# Nanobody mutations against a TfoX N-terminal domain-containing protein

The target is a TfoX N-terminal domain-containing protein from Phaeodactylibacter xiamenensis.

Target sequence: MGVVKINIYSEMTDFDTIGKSLPGSKGGSMFGLRTYNMGRKPFMMLYEGELVCRLFGQDKAAALTLPGTRLFNPRNNRMENWVQIPREQGANWLEWAAKAQATVPG

Starting nanobody, numbered sequentially along the chain: QVQLVESGGGLVQAGGSLRLSCAASGFTFPPYILAWYRQAPGKEREWVAAIYLSGGTIKYADSVKGRFTISRDNAKNTVYLQMNSLKPEDTAVYYCYVLSPSVYWGQGTQVTVSA

Structure prediction before any mutation:
């Protein structure tokens, strides 16, 4: 029995706000870029103001259908399972971040 | 409006068990993540366990693996935390967490494990 006080957070379109909200995630760095990790394993990073998510299979394919979204390719070095999602898709970032986090083993 | 109702906390001796419940309602979308966190006195809130919508994946913090089990009952929109082999260091306020599409927290339920 009892009514629980509900805490509602602001719109989740900011990289650090999203990262801090996800279970067990910790801020980190990879390639000199800010990341969020499970343990030592990154699942998302921030590149040139855009969200880069670790995605596979159907989730990867679906993300790539979003306008402006493409494989992460820094300095023409394409990273097959990292998908770069533009700022214009910011309303979708939380969903993709959650999917990316699920991909980390253990 | 999203509502979270937690229950099941209490006082238990070391080696005992408790089952926490969090009834969740009012979501516009199915939750992407359902989770439990805890906060011991003088410590930061820490993640304990999570269930992800994608693939039904379940994850645990290392400190609770093998002792705690997270589960959900979709018909009741309720997430559970079965806590076995409890230790004094499990003493904390336990919080329900829901991501759908925003983050929501419960008010917490106290779990106290006596030696």
């Amino acid at each position: 029995m009892g009514v629980v006080k509900i805490n509602i957070y602001s719109e989740m379109t900011d990289f650090d706000t999203i990262g801090k909200s996800l279970p067990g995630s910790k801020g980190g760095s990879m390639f000199g870029l800010r990341t969020y990790n499970m343990g030592r394993k990154p699942f998302m990073m921030l590149y040139e103001g855009e969200l880069v998510c670790r995605l596979f299979g159907q989730d990867k394919a679906a993300a790539l259908t979003l306008p402006g979204t493409r494989l992460f390719n820094p300095r023409n070095n394409r990273m097959e399972n990292w998908v770069q999602i533009p700022r214009e898709q910011g309303a979708n970032w939380l969903e993709w971040a959650a999917k990316a986090q699920a991909t980390v083993p253990g | 409006q999203v509502q979270l109702v937690e229950s099941g906390g209490g006082l238990v001796q070391a080696g005992g068990s408790l089952r926490l419940s969090c009834a969740a309602s009012g979501f516009t979308f199915p939750p992407y993540i359902l989770a439990w966190y805890r906060q011991a006195p003088g410590k930061e809130r820490e993640w304990v366990a999570a269930i992800y919508l994608s693939g039904g994946t379940i994850k645990y913090a290392d400190s609770v693996k093998g002792r705690f089990t997270i589960s959900r009952d979709n018909a009741k929109n309720t997430v559970y935390l079965q806590m076995n082999s409890l230790k004094p260091e499990d003493t904390a306020v336990y919080y329900c967490y829901v991501l759908s599409p925003s983050v929501y927290w419960g008010q917490g339920t106290q779990v106290t494990v006596s030696a």

All structures and effects described here are computed predictions, and none has been measured in an experiment.

1. The Y104F variant is expected to keep about the affinity of the starting design, which remains the reference. In CDR3, Y104 only grazes target N7, whereas phenylalanine lies against target V4, K5 and I6. The added contact with this end of the target brings no evident benefit.

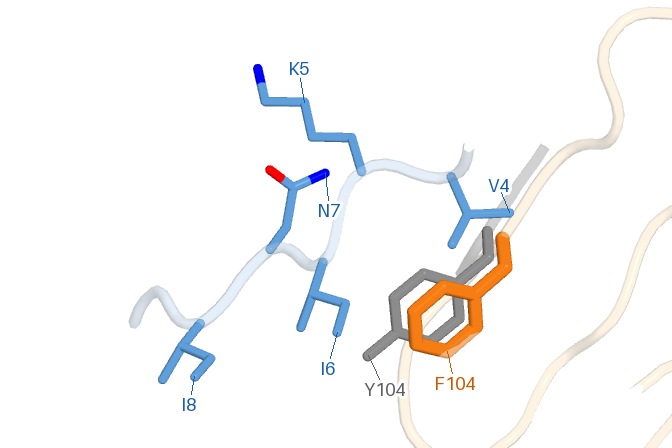
Y104F beside target V4 to I8, with the old side chain gray, the new one orange and target residues blue. Dashes in these pictures mark polar contacts in a single prediction; only those that persist from model to model count as bonds in the text.

2. With A50L, the binder is predicted to hold the target less tightly. Both side chains at this CDR2 position touch target P23, but the variant loses contacts from binder I33, W47 and S54 to target A98, M38 and D59, respectively. The larger leucine probably crowds a snug site and pushes neighbouring surfaces apart.

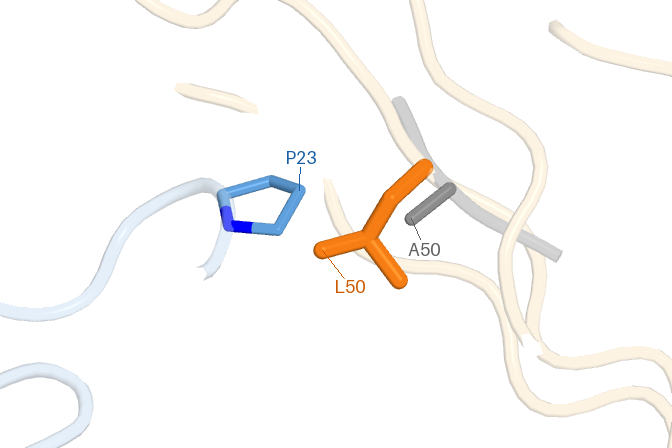
A50L beside target P23.

3. Y104H is roughly binding-neutral in the model. Tyrosine's faint contact with target N7 disappears, and histidine finds no stable partner. Together with Y104F, this suggests that the side chain contributes little.

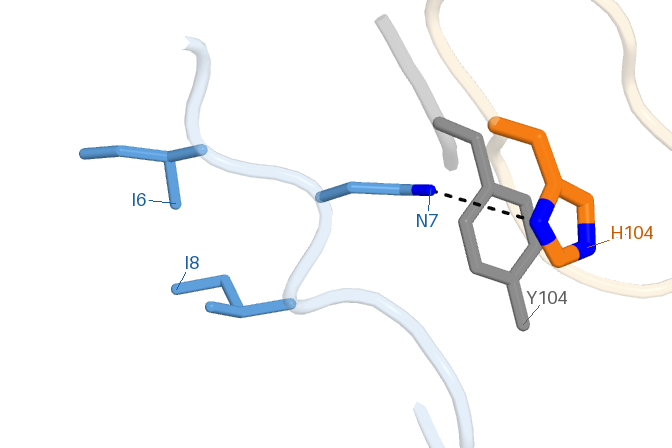
Y104H with target I6, N7 and I8.

4. Computed affinity following S54E turns out lower. In CDR2, S54 hydrogen-bonds to target D59. Glutamate forms a salt bridge with target K99 but brings its negative charge close to D59, and binder I33 loses contact with target A98. Repulsion and the lost contacts plausibly outweigh the new ion pair.

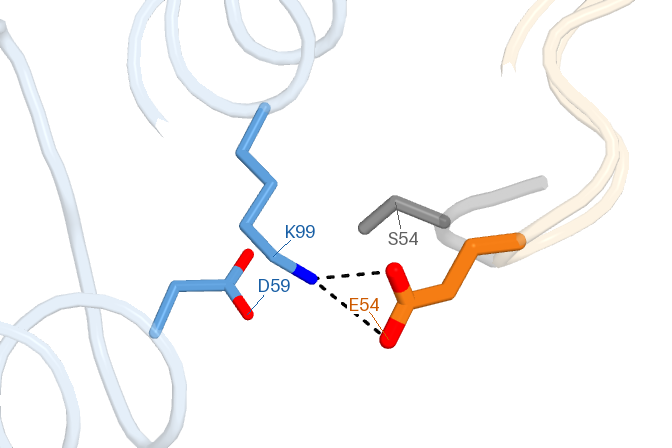
S54E with target D59 and K99.

5. Y52D/L99S/Y104V, compared with the reference, is predicted to reduce affinity sharply. In the reference, Y52 in CDR2 rests on target Q101 and A102 and hydrogen-bonds to Q101, while L99 in CDR3 meets target L94. The variant cannot be placed reliably on the target. Replacing two large packing residues with small polar ones is a likely cause, although no single mutation is isolated.

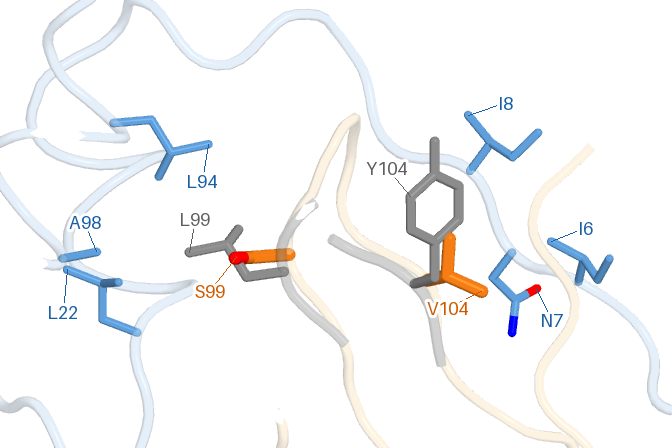
L99S and Y104V laid onto the reference pose, near target N7, L22, L94 and A98.

6. The I33R variant is expected to lose much of its affinity. In CDR1, I33 sits against target P23 and A98, and with arginine no dependable binding arrangement emerges. A long, charged side chain probably fits poorly against these nonpolar residues.

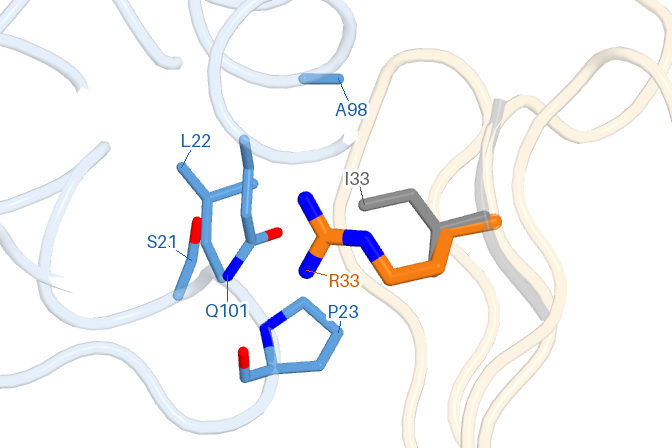
I33R laid onto the reference pose, near target P23, A98 and Q101.

7. With S54T, the modelled binder grips the target less firmly. Serine's hydrogen bond to target D59 gives way to a glancing contact with target K99. Threonine retains a hydroxyl, but its extra methyl group may prevent the same orientation in this pose.

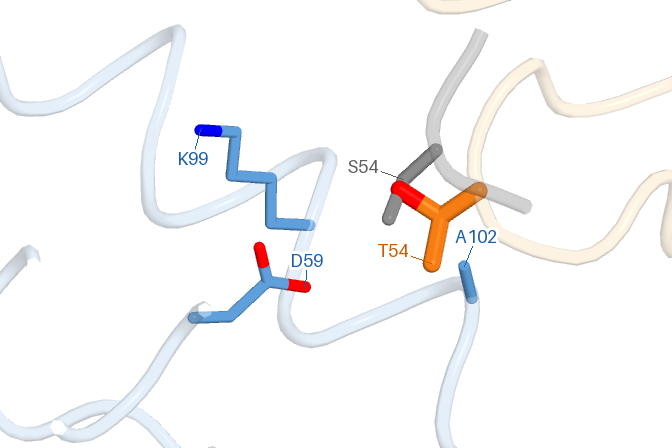
S54T with target D59, K99 and A102.

8. V103P is a predicted gain for binding and becomes the reference. In CDR3, valine brushes target M12 and S21, and proline brushes only M12. The pose shifts, however: binder Y32 gains contact with target L94 and binder L99 with target S21, while binder S54 loses its hydrogen bond to target D59. Proline restricts the backbone, so the benefit may come from how the loop seats the nanobody.

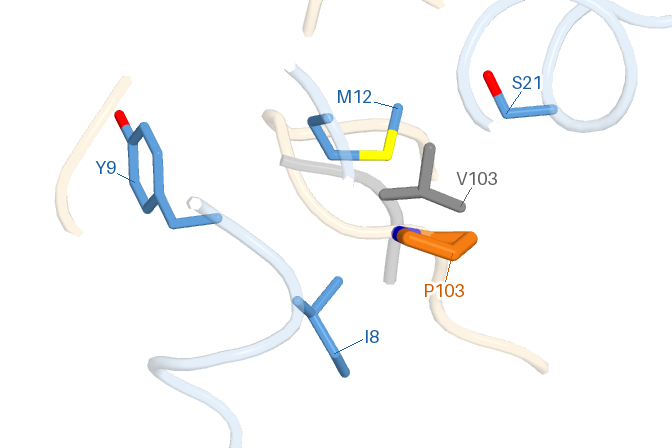
V103P with target I8, Y9, M12 and S21.

9. Predicted affinity following L99E turns out far lower. Binder L99 lies against target S21 and L94, whereas the glutamate variant has no trustworthy pose. Burying a carboxylate beside the target's leucine would probably cost hydration without supplying a compensating charge.

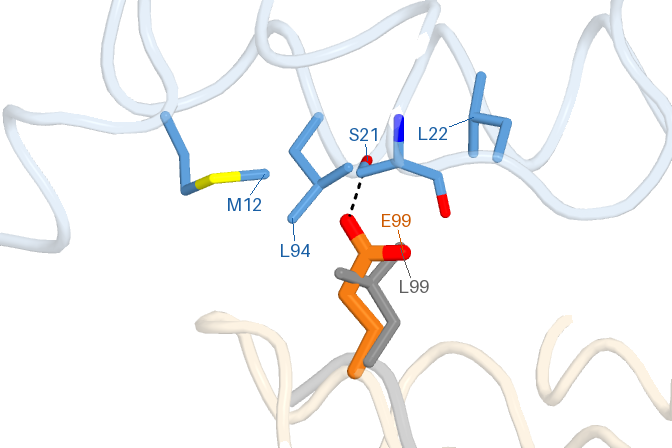
L99E with target M12, S21, L22 and L94.

10. P101R, compared with the reference, is predicted to enhance affinity greatly and is carried forward. In CDR3, P101 rests on target Y9, while arginine makes only marginal contact with target Y9, M12 and L94. These contacts do not explain so large a gain.

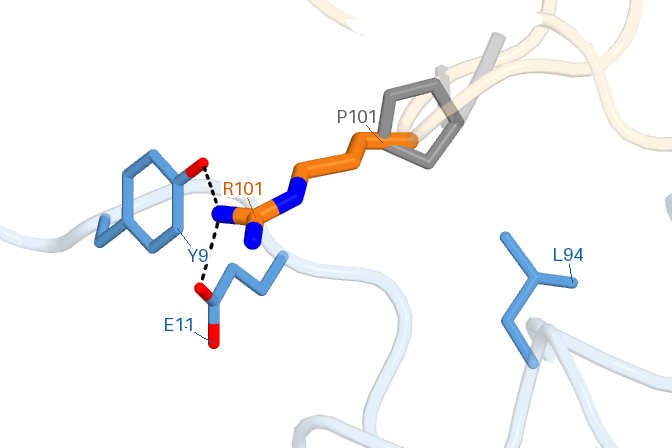
P101R with target Y9, E11 and L94.

11. The L99N variant is expected to lose a great deal of affinity. Asparagine still touches target L94 and replaces leucine's packing against target S21 with a hydrogen bond, but binder A35 loses contact with target P23. As with glutamate, a polar group seems a poor substitute for leucine's hydrophobic surface, even when it finds a partner.

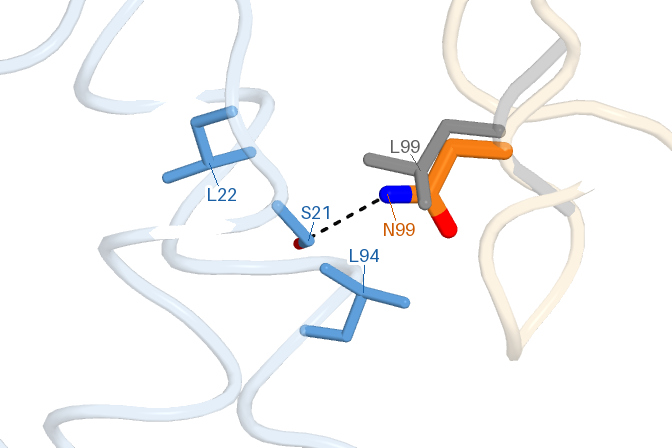
L99N with target S21, L22 and L94.

12. With Y52F, the binder is predicted to bind much as before, and tyrosine stays. Phenylalanine keeps the packing against target Q101 and A102 but cannot make the hydrogen bond to Q101. The ring therefore appears to matter more than its hydroxyl.

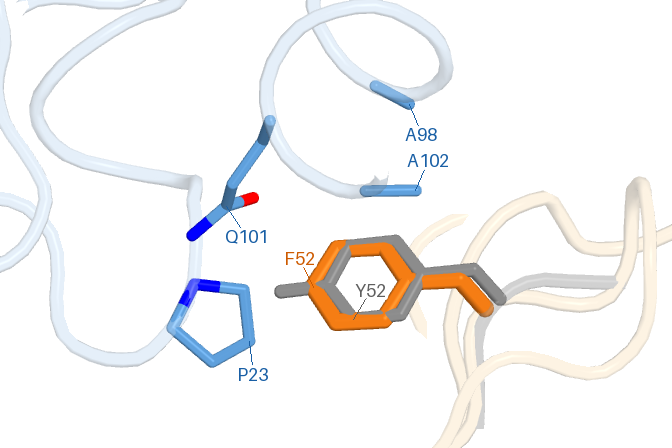
Y52F with target P23, A98, Q101 and A102.

13. S54A is computed to be about neutral for binding and is not retained. In the current reference, binder S54 touches and hydrogen-bonds to target K99, and alanine keeps only the packing. The hydroxyl seems dispensable in this pose, whereas the earlier losses at this position arise when its partner is target D59.

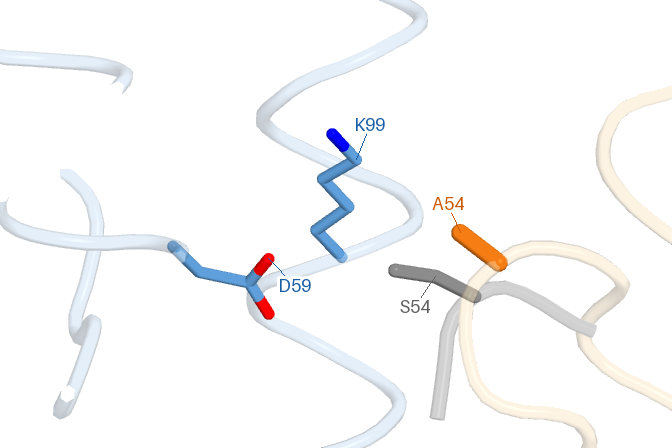
S54A with target D59 and K99.

14. Modelled affinity following I33T/L99D/S102Y turns out far lower. In the reference, binder I33 meets target P23 and A98, binder L99 meets target S21 and L94, and binder S102 skims target M12. The variant's placement is uncertain. Damage from polar residues at positions 33 and 99 would fit earlier trials, but the three effects cannot be separated.

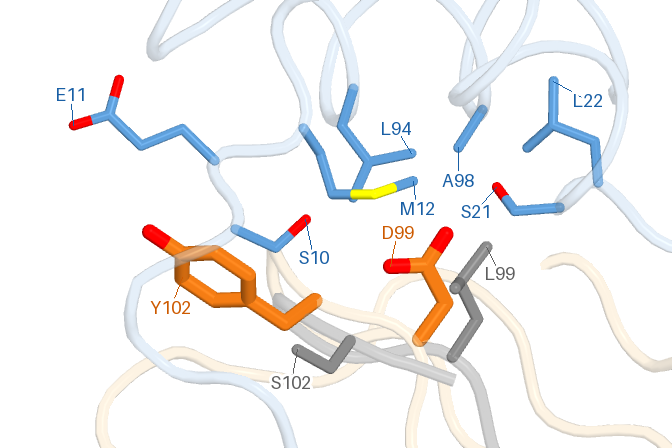
S102Y and L99D with target residues including M12, S21 and L94.

15. Y32L/S54T/T57A is predicted to roughly preserve affinity, leaving the reference unchanged. In CDR1, leucine keeps tyrosine's contacts with target L94 and E95 but loses A98. Threonine gives up serine's hydrogen bond to target K99, and position 57 only grazes target A102 either way. The mutations may each matter little, or their effects may cancel.

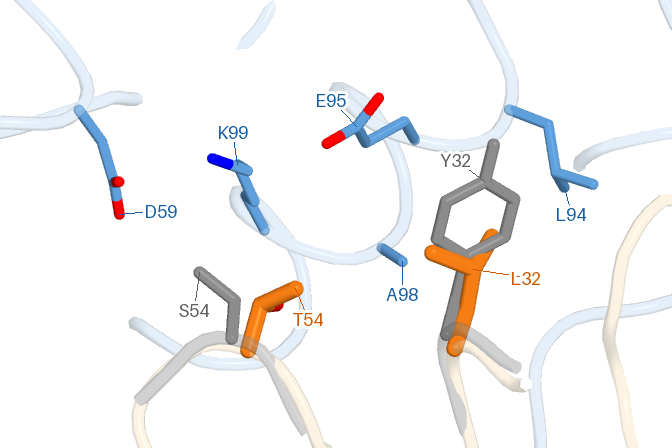
Y32L and S54T with target D59, L94, E95, A98 and K99.

16. The Y32L/G55N/I58K variant is expected to gain affinity and becomes the reference. This time leucine keeps tyrosine's contacts with target L94, E95 and A98. In CDR2, N55 lightly touches target A102 where glycine has no stable partner, and position 58 makes no lasting target contact before or after. The contacts offer no clear explanation, and the gain can be credited only to the combination.

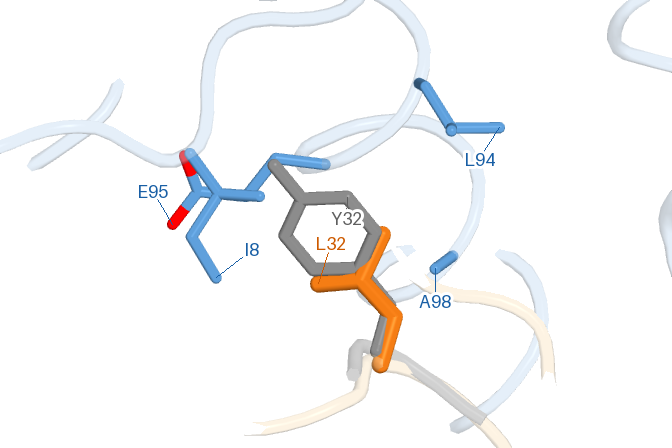
Y32L with target I8, L94, E95 and A98.

17. With P30R, the binder is predicted to bind about as well as before, and the mutation is not kept. In CDR1, P30 scarcely reaches target I8, and arginine finds no consistent partner. The position appears peripheral to the interface.

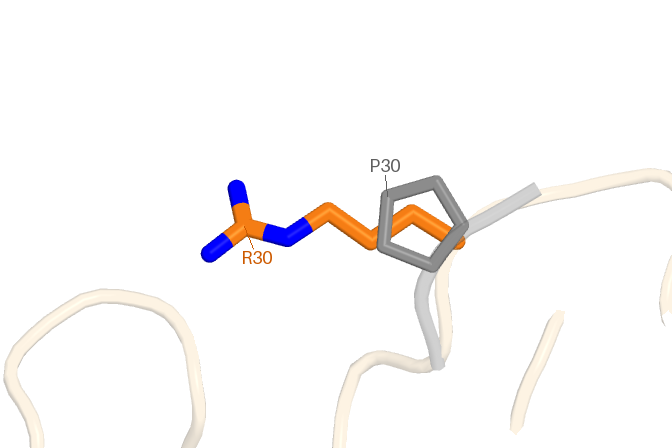
P30R, with no target residue close enough to be drawn.

The best design overall comes from trial 16 and carries Y32L/G55N/I58K/P101R/V103P. It is predicted to bind far better than the starting nanobody, and its interface is modelled with confidence.

Final sequence: QVQLVESGGGLVQAGGSLRLSCAASGFTFPPLILAWYRQAPGKEREWVAAIYLSNGTKKYADSVKGRFTISRDNAKNTVYLQMNSLKPEDTAVYYCYVLSRSPYWGQGTQVTVSA

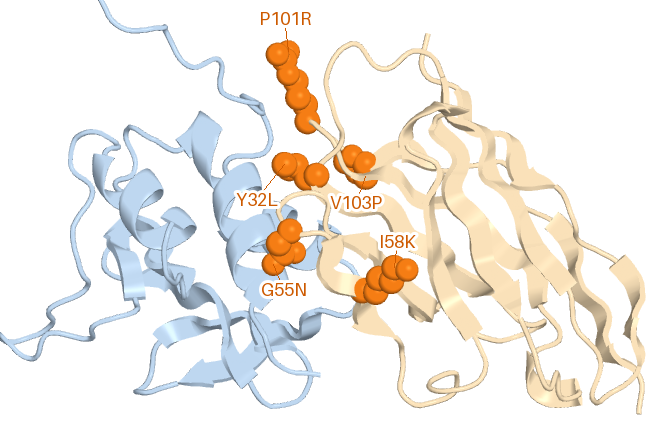
The final complex, with the target pale blue, the binder pale orange and side chains that differ from the start shown as orange spheres.

The predictions favor a close-fitting, largely nonpolar surface around target P23, formed by binder I33, A35, Y37, W47, A50 and Y97. Small alanine is preferred to leucine at position 50, and isoleucine to arginine at position 33. Along the target helix spanning L94 to A102, the predictions favor hydrophobic leucine at binder position 99, leucine or tyrosine at 32, and an aromatic ring at 52, with or without a hydroxyl. Binder K59 and Y97 hydrogen-bond to the backbone of target V104 and S21, respectively, although no trial tests their importance.

In CDR3, the favored residues are proline at 103 and arginine at 101, each supported by a single mutation. In the final model, binder P103 rests on target M12, while binder R101 lies against target Y9 and S10, hydrogen-bonding to the Y9 backbone and, through its own backbone, to S10.

The models chiefly disfavor polar or charged side chains at binder position 99, a long charged one at 33, and added bulk at 50. At binder position 54, glutamate and threonine both fare poorly in the starting pose. A new hydrogen bond or salt bridge is no assurance of better predicted binding when existing packing is lost along with it.